Biochemist: The target is a bacterial DUF3144 domain-containing protein: MSKNIDMDTLYKTADKFIDLANILAQEDKSGTVGSAFRFAAARYSAFELSLSNRDLAKEKEELKEELLKDYALMLDENLDVYIRHLREKAQQEKSQSKLKVFS

The starting antibody Fv, numbered sequentially along each chain, is: VH: QVQLVQSGGGVVQPRRSLRLSCAASGFTFSEYHMHWVRQAPGKGLEWVAVIGYKRNREYYADSVKGRFTVSRDNSKNTLYLQMNSLRAEDTSVYYCARYSEWVIDPGRYSGSFDTWGQGTLVTVSS VL: QPVLTQPPSASGSPGQRVTISCSGSSSYIGSYYINWYQQLPGTAPKLLIYSNDERPSGVPDRFSGSKSGTSASLAISGLQSEDEAVYYCAATSGGFATYVVFGGGTKLTVL

A model of the two together, with the target as the first chain:
């Protein structure tokens, strides 16, 4: 992820996508919503690359690796949040806090 | 007993430098984003800077960008603020704060300053 | 550039309920989680409310927060003399917050 992106705008925009996914997931619990979300990201990434000055046919593997690396970094940070949250929840275990949505 | 203990303040002349320290205890310092927040005499709170726990990403308020540098030493559980080219308007009580993240809804979380240092006064005066 | 607006002062008598507002643009308040901090005279701020309406351990239940549309509110019921302080709202987006905006603060006087 580039340091040129305004992180505040990134988070606010991402939350809008997540809000829609959560609405859809209330009506469809098959796992399709999560899969569709990831598929949409791939579709839109390819579209954005089609507007670049890159030669998609020649650079396909390099472009794919660049995007996968960026996604891995984003995923790593978000996993850290949930790892810490679950650890803290397990250590506390007071007053039936186990009923919180995130377990 | 999560605790942040600050040091390094004082009175300095304009265009001089000062380094503030914030020593952490009672938590795993290396897992938390850390911030600096200041308060001019009789005024409100103003956010100054953040340093991430991973990859050491740093961001600054426009009022201090280019003059202040936030850093951390995880082996010493200490956060620092290097303040260069100080100006009269930098006169403030400086607080360090731990930024904690709370998981609220699926895929959503928020953050807050759940622990603050006691504050360190910096006075920039001729 | 974003601004959170609070009344500069508020007052109430012991035992009463007082509310302190925090307002901003709909694109700002509506997208963010609001925190409230209490600053007693001569002390560091203390987290009072997080995530719009959650209380940290140790904060009495007479303190409550809410958010609706472009406005957030801190309510203090059963007002006590030790509640005399300055109260700040703040907006955060979660994750790695690259900046935080504070309201101007509301000085609460207990009459």
């Amino acid at each position: 992820m580039s340091k040129n992106i305004d992180m505040d705008t990134l988070y606010k925009t991402a939350d809008k996508f997540i809000d829609l996914a959560n609405i859809l997931a209330q009506e469809d619990k098959s796992g399709t919503v999560g899969s569709a979300f990831r598929f949409a990201a791939a579709r839109y990434s390819a579209f954005e690359l089609s507007l670049s000055n890159r030669d998609l046919a020649k650079e396909k593997e390099e472009l794919k690796e660049e995007l996968l690396k960026d996604y891995a970094l984003m995923l790593d940070e978000n996993l850290d949040v949930y790892i810490r949250h679950l650890r803290e929840k397990a250590q506390q275990e007071k007053s039936q806090s186990k009923l919180k949505v995130f377990s | 007993q999560v605790q942040l203990v600050q040091s390094g303040g004082g009175v300095v002349q304009p265009r001089r430098s000062l380094r503030l320290s914030c020593a952490a205890s009672g938590f795993t310092f290396s897992e938390y984003h850390m911030h600096w927040v200041r308060q001019a005499p009789g005024k409100g709170l103003e956010w100054v800077a953040v340093i991430g726990y991973k990859r050491n990403r740093e961001y600054y308020a426009d009022s201090v960008k280019g003059r202040f540098t936030v850093s951390r030493d995880n082996s010493k559980n200490t956060l620092y603020l290097q303040m260069n080219s100080l100006r009269a308007e930098d006169t403030s009580v400086y607080y360090c704060a731990r930024y904690s993240e709370w998981v609220i809804d699926p895929g959503r979380y928020s953050g807050s300053f759940d622990t603050w240092g006691q504050g360190t006064l910096v006075t920039v005066s001729s | 550039q974003p601004v959170l607006t609070q009344p500069p002062s508020a007052s109430g008598s012991p035992g009463q309920r007082v509310t302190i507002s925090c307002s901003g643009s709909s694109s700002y308040i509506g997208s963010y989680y609001i925190n409230w901090y209490q600053q007693l005279p001569g002390t560091a701020p203390k987290l009072l409310i997080y995530s719009n309406d959650e209380r940290p351990s140790g904060v009495p239940d007479r303190f409550s927060g809410s958010k609706s549309g472009t406005s957030a509110s801190l309510a203090i019921s059963g007002l006590q003399s030790e509640d005399e302080a300055v109260y700040y709202c703040a907006a955060t987006s979660g994750g790695f917050a690259t900046y935080v905006v504070f309201g101007g603060g509301t000085k609460l006087t207990v009459l």

Structural biologist: The structures and binding effects are all computed rather than measured, so they may be mistaken.

Biochemist: What comes of the first step, heavy-chain E101Q with light-chain G94S?

Structural biologist: It is predicted to be beneficial, and both replacements enter the parent sequence. In CDR-H3, Glu101 rests against target Val81, whereas Gln101 hydrogen-bonds to target Arg84. In CDR-L3, Ser94 meets target Tyr11 more fully than glycine does. Either replacement could supply the gain.

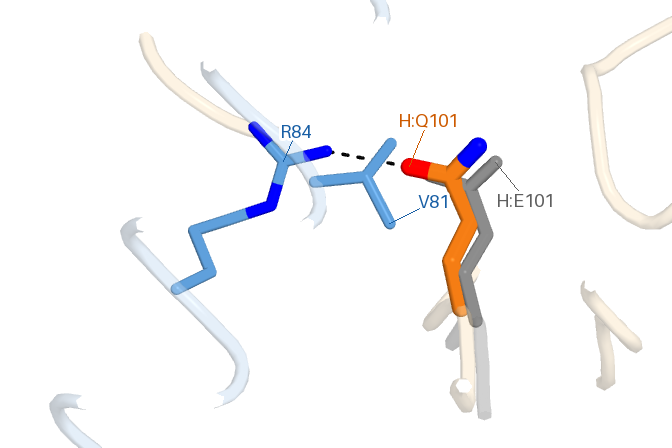
Heavy-chain E101Q with target Val81 and Arg84, showing the old side chain in gray, the new in orange and target residues in blue. These views use one predicted model apiece and draw its polar contacts as dashes; a bond that most other predictions lack is treated as absent in the text.

Biochemist: And heavy-chain G107R with R108K?

Structural biologist: That pair is predicted to be deleterious, so the parent sequence stands. Arg107 hydrogen-bonds to target Asn22 but loses glycine's backbone bond to target Tyr82. Arg108 forms salt bridges with target Asp15 and Asp19; lysine, with its smaller charged group, keeps only the latter.

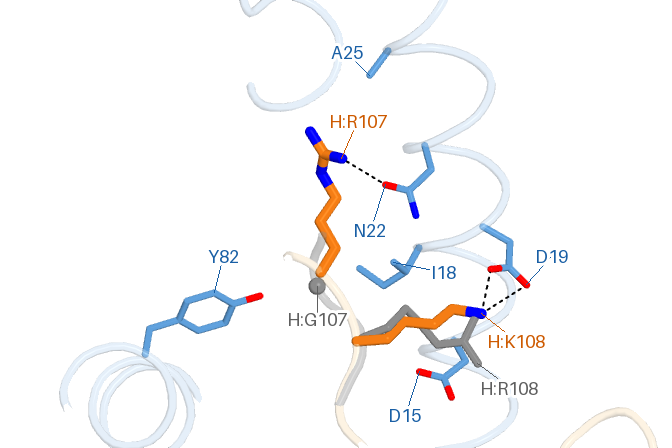
Heavy-chain G107R and R108K with target Asp15, Ile18, Asp19, Asn22, Ala25 and Tyr82.

Biochemist: What about heavy-chain Y32F and Y109R?

Structural biologist: They are predicted to be strongly deleterious. Tyr32 only grazes target Arg84, but Tyr109 hydrogen-bonds to target Asn78 and lies against Val81 and Tyr82, a patch probably ill suited to a charge. The variant cannot be placed reliably, so its contacts are unknown.

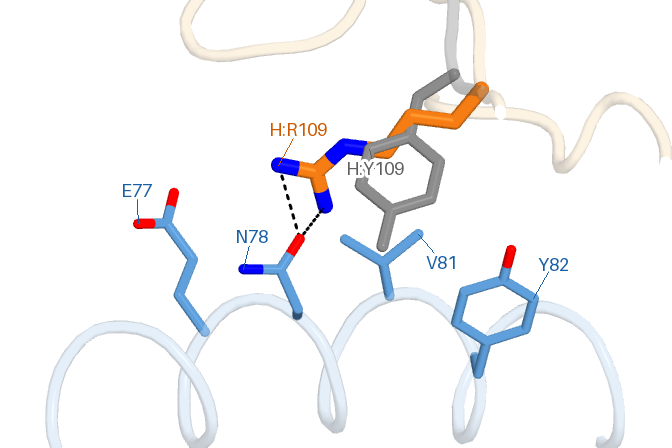
Heavy-chain Y109R with target Glu77, Asn78, Val81 and Tyr82.

Biochemist: How do light-chain F96Y and T98I fare?

Structural biologist: The prediction is neutral, and neutral steps are not carried forward. Tyr96 still touches target Tyr11, gaining a hydrogen bond to Asn78 but losing Val81. Ile98, like threonine, contacts target Met7 and Tyr11.

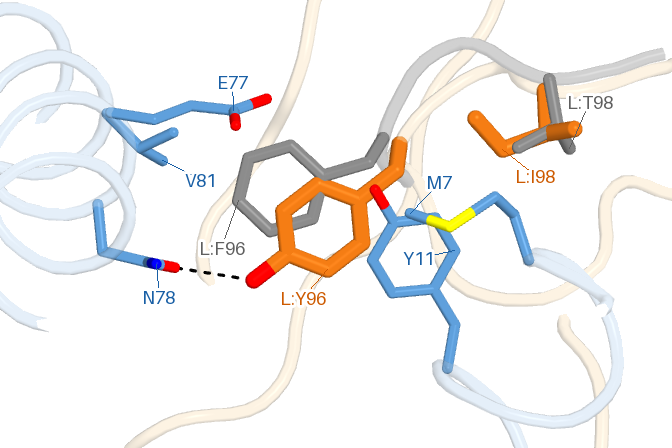
Light-chain F96Y and T98I with target Met7, Tyr11, Glu77, Asn78 and Val81.

Biochemist: And light-chain Y32R with S93N?

Structural biologist: This too is predicted to be neutral. In CDR-L1, Tyr32 hydrogen-bonds to target Asp8 and leans on Lys12; arginine exchanges these for a salt bridge to Asp8. Asn93 preserves serine's hydrogen bond to target Asp8 and adds contact with Tyr11.

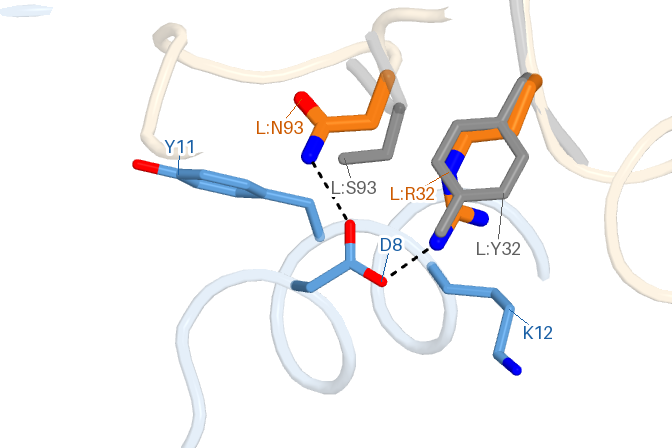
Light-chain Y32R and S93N with target Asp8, Tyr11 and Lys12.

Biochemist: What does heavy-chain K54R do alongside light-chain Y32H?

Structural biologist: A neutral effect is predicted. In CDR-H2, Lys54 pairs with target Asp76 and Asp80, arginine only with Asp80. Light-chain His32 retains the hydrogen bond to target Asp8 but gives up Lys12. These losses appear tolerable.

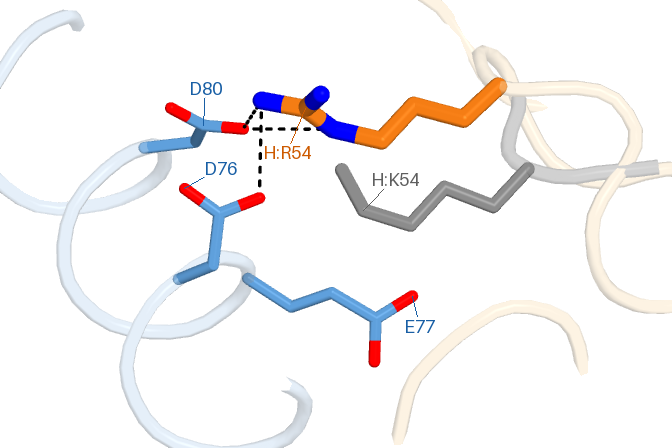
Heavy-chain K54R with target Asp76, Glu77 and Asp80.

Biochemist: What about heavy-chain G107M with light-chain S93M?

Structural biologist: The step is predicted to be strongly deleterious. Heavy-chain Met107 loses the backbone bond to target Tyr82 and touches Ile18, perhaps displacing heavy-chain Arg108, which loses that contact. Light-chain Met93 trades a hydrogen bond to target Asp8 for contact with Tyr11 and Lys12.

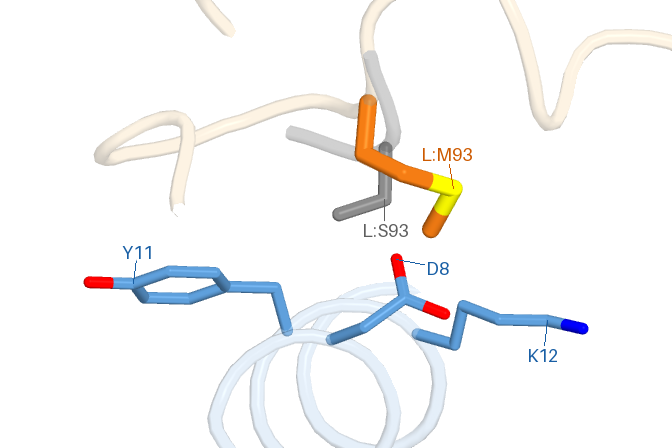
Light-chain S93M with target Asp8, Tyr11 and Lys12.

Biochemist: And heavy-chain D105A with light-chain Y32R?

Structural biologist: Together they are predicted to be beneficial, and both join the parent sequence. Light-chain Arg32 again replaces tyrosine's contacts with a salt bridge to target Asp8. Heavy-chain residue 105 only brushes target Tyr82 either way. Since Y32R was neutral with S93N, removing a negative charge near an acidic surface may matter, though the contacts don't establish that.

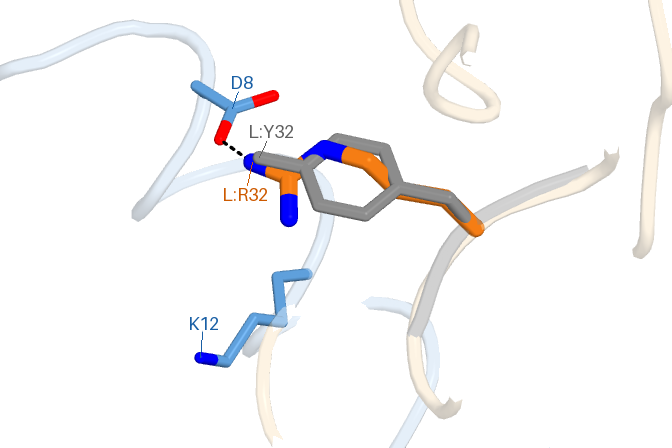
Light-chain Y32R with target Asp8 and Lys12.

Biochemist: How do heavy-chain G52R and Y109F compare with that?

Structural biologist: They come out neutral in the prediction. Arg52 makes a salt bridge to target Glu77 where glycine has no lasting contact. Phe109 loses target Asn78 but stays against Val81 and Tyr82. Gain and loss may cancel, or both may be small.

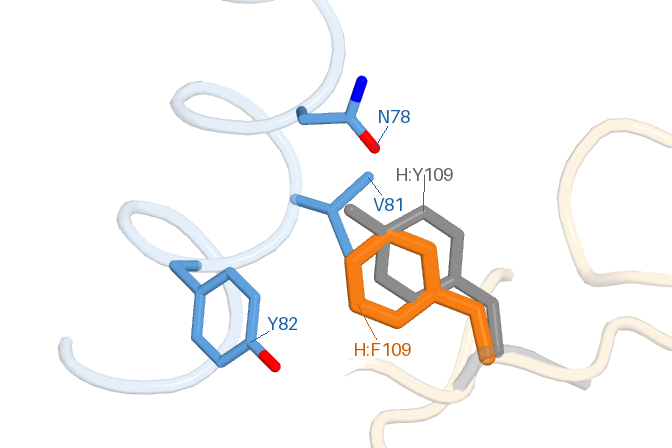
Heavy-chain Y109F with target Asn78, Val81 and Tyr82.

Biochemist: What follows from heavy-chain P106A with light-chain R32I?

Structural biologist: The predicted effect is deleterious. Heavy-chain Ala106 keeps the backbone bond to target Asn22 but lacks the proline ring's fit against it. Uncharged light-chain Ile32 forfeits the salt bridge to target Asp8 and finds no stable partner.

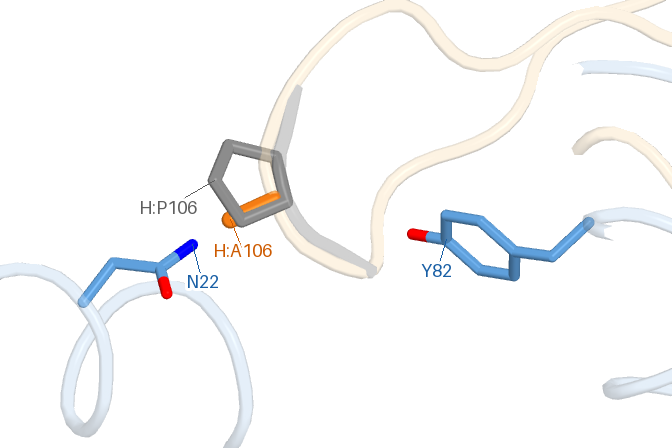
Heavy-chain P106A with target Asn22 and Tyr82.

Biochemist: And heavy-chain Y32E with light-chain G95V?

Structural biologist: That is also predicted to be deleterious. Heavy-chain Tyr32 now rests on target Arg84, and glutamate, despite its complementary charge, fails to engage it. Light-chain Val95 covers target Tyr11 more than glycine does, but neighbouring Phe96 loses its backbone bond to that tyrosine.

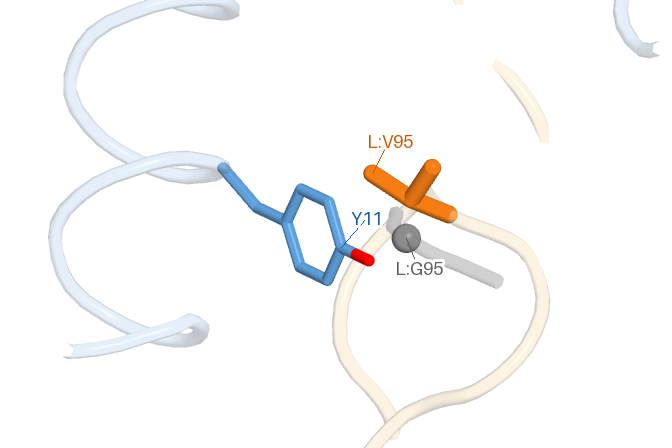
Light-chain G95V with target Tyr11.

Biochemist: What about heavy-chain S100K and light-chain T98R?

Structural biologist: They are predicted to be neutral. From positions with little previous contact, heavy-chain Lys100 forms a salt bridge with target Glu88 and light-chain Arg98 reaches target Met7. However, light-chain Phe96 loses target Glu77, Asn78 and Val81, possibly offsetting this.

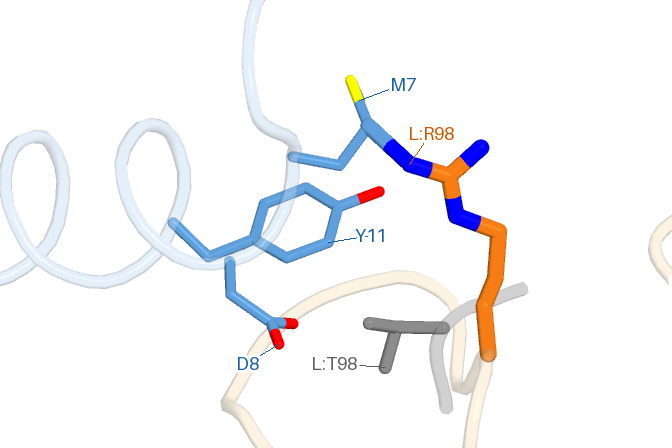
Light-chain T98R with target Met7, Asp8 and Tyr11.

Biochemist: And heavy-chain H33S with Y109F?

Structural biologist: Again the prediction is neutral. Neither His33 nor Ser33 steadily engages the target. Phe109 loses the hydrogen bond but still nestles against target Asn78, Val81 and Tyr82, suggesting that the hydroxyl is dispensable.

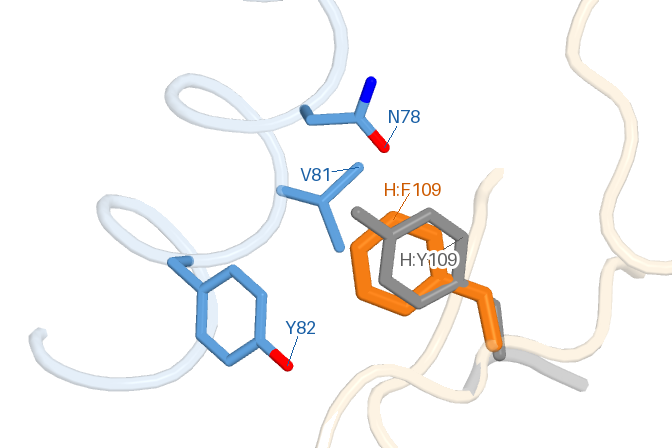
Heavy-chain Y109F with target Asn78, Val81 and Tyr82.

Biochemist: How do heavy-chain Y32L and Y109T fare?

Structural biologist: A strongly deleterious effect is predicted. Leu32 only skims target Arg84, and Thr109 retains just a glancing contact with target Val81. Both remove a broad aromatic surface, so the cost cannot be assigned to one.

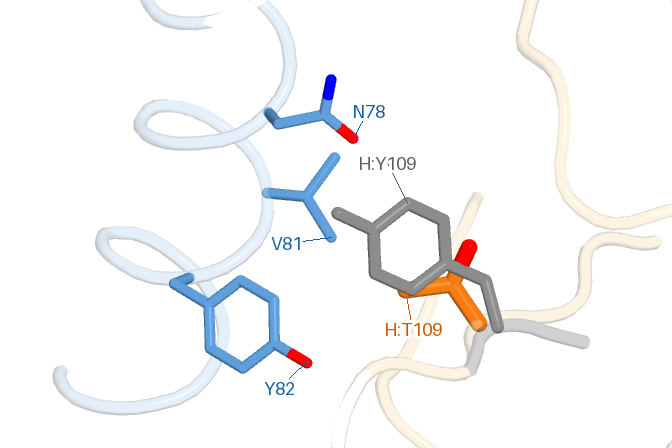
Heavy-chain Y109T with target Asn78, Val81 and Tyr82.

Biochemist: What of heavy-chain P106T with light-chain R32W?

Structural biologist: These are predicted to be strongly deleterious. Heavy-chain Thr106 holds target Asn22 only through its backbone, and adjacent Gly107 loses its bond to target Tyr82, hinting that proline shapes the loop. Light-chain Trp32 lies along target Lys12 but cannot replace the salt bridge to Asp8.

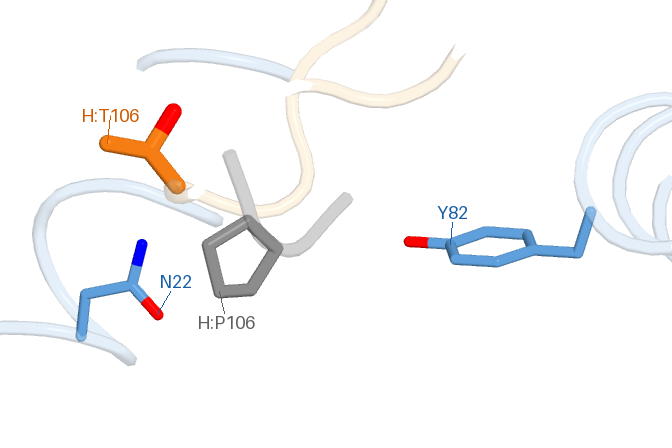
Heavy-chain P106T with target Asn22 and Tyr82.

Biochemist: And heavy-chain R57S with Y109R?

Structural biologist: The prediction is strongly deleterious here as well. Ser57 sheds only faint contacts with target Met7 and Tyr11. Arg109 still hydrogen-bonds to target Asn78 and touches Val81, but loses Tyr82, so that bond seems a poor substitute for a ring.

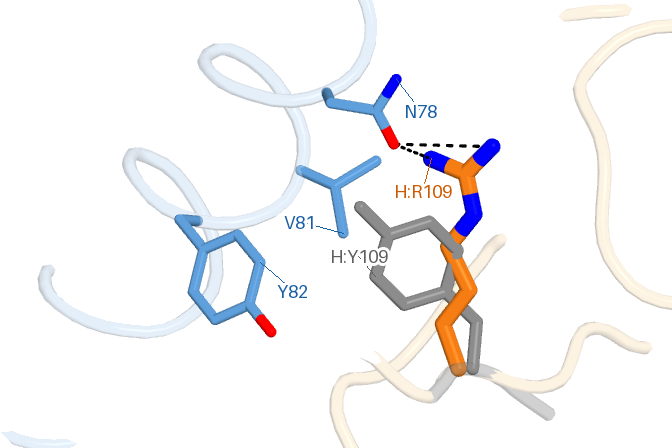
Heavy-chain Y109R with target Asn78, Val81 and Tyr82.

Biochemist: What about heavy-chain E31W and Y109N?

Structural biologist: This pair is predicted to be strongly deleterious. In CDR-H1, Trp31 gives up the salt bridge to target Arg87, instead lying against Arg84 and Arg87 with a backbone bond to Arg84. Small, polar Asn109 keeps target Val81 but loses Asn78 and Tyr82.

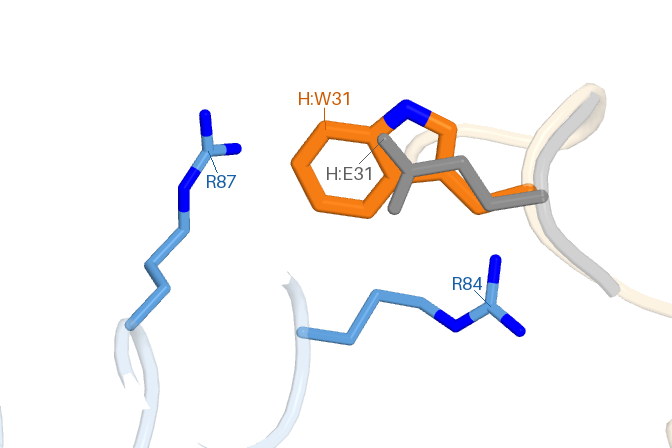
Heavy-chain E31W with target Arg84 and Arg87.

Biochemist: And heavy-chain P106S with light-chain T98S?

Structural biologist: They are predicted to be deleterious. Heavy-chain Ser106 preserves the backbone bond to target Asn22 without proline's close fit. Light-chain residue 98 is marginal to the interface before and after, making the lost proline the likelier cause, though it is not isolated.

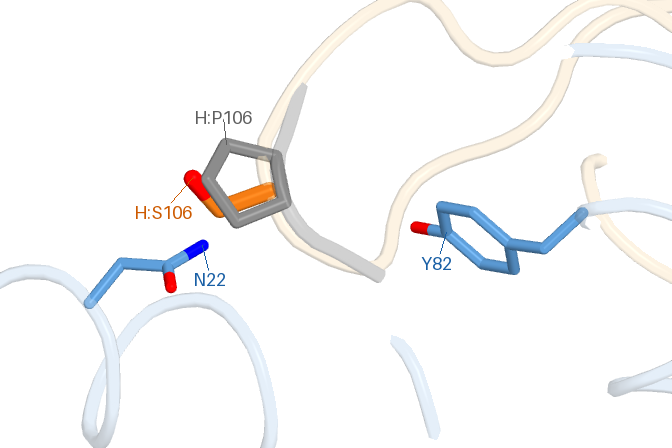
Heavy-chain P106S with target Asn22 and Tyr82.

Biochemist: Which design is best overall?

Structural biologist: The one carrying heavy-chain E101Q and D105A with light-chain Y32R and G94S. It is predicted to be far better than the start, with moderate confidence in the modelled interface: VH: QVQLVQSGGGVVQPRRSLRLSCAASGFTFSEYHMHWVRQAPGKGLEWVAVIGYKRNREYYADSVKGRFTVSRDNSKNTLYLQMNSLRAEDTSVYYCARYSQWVIAPGRYSGSFDTWGQGTLVTVSS VL: QPVLTQPPSASGSPGQRVTISCSGSSSYIGSRYINWYQQLPGTAPKLLIYSNDERPSGVPDRFSGSKSGTSASLAISGLQSEDEAVYYCAATSSGFATYVVFGGGTKLTVL

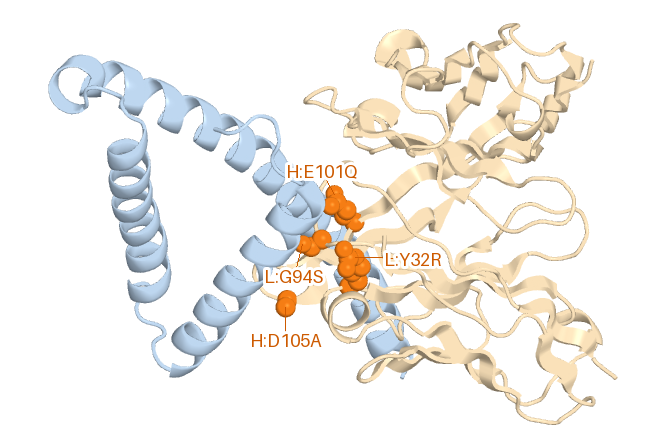
The whole final complex, with the target pale blue, the binder pale orange and side chains that differ from the start as orange spheres.

Biochemist: So what does this target want from a binder?

Structural biologist: The predictions favor a CDR-H3 that fits closely against its helices: an aromatic ring at heavy-chain 109 for target Val81 and Tyr82, Pro106 for target Asn22, Gly107 for the backbone bond to target Tyr82, and Arg108 for target Asp15 and Asp19.

Around that loop, they favor complementary charges, with heavy-chain Lys54 and Arg55 facing target Asp76, Glu77 and Asp80, and heavy-chain Glu31 facing target Arg87. Light-chain 32 suits arginine or another side chain that bonds to target Asp8. Aromatic rings at heavy-chain 32 and light-chain 96 cover target Arg84 and the Asn78 region, respectively.

Although the replacements all come in pairs, the predictions argue against small or charged residues at heavy-chain 109, replacing heavy-chain Pro106 or Gly107, and hydrophobic residues at light-chain 32 that abandon target Asp8. An extra salt bridge need not improve predicted binding when existing contacts are lost alongside it.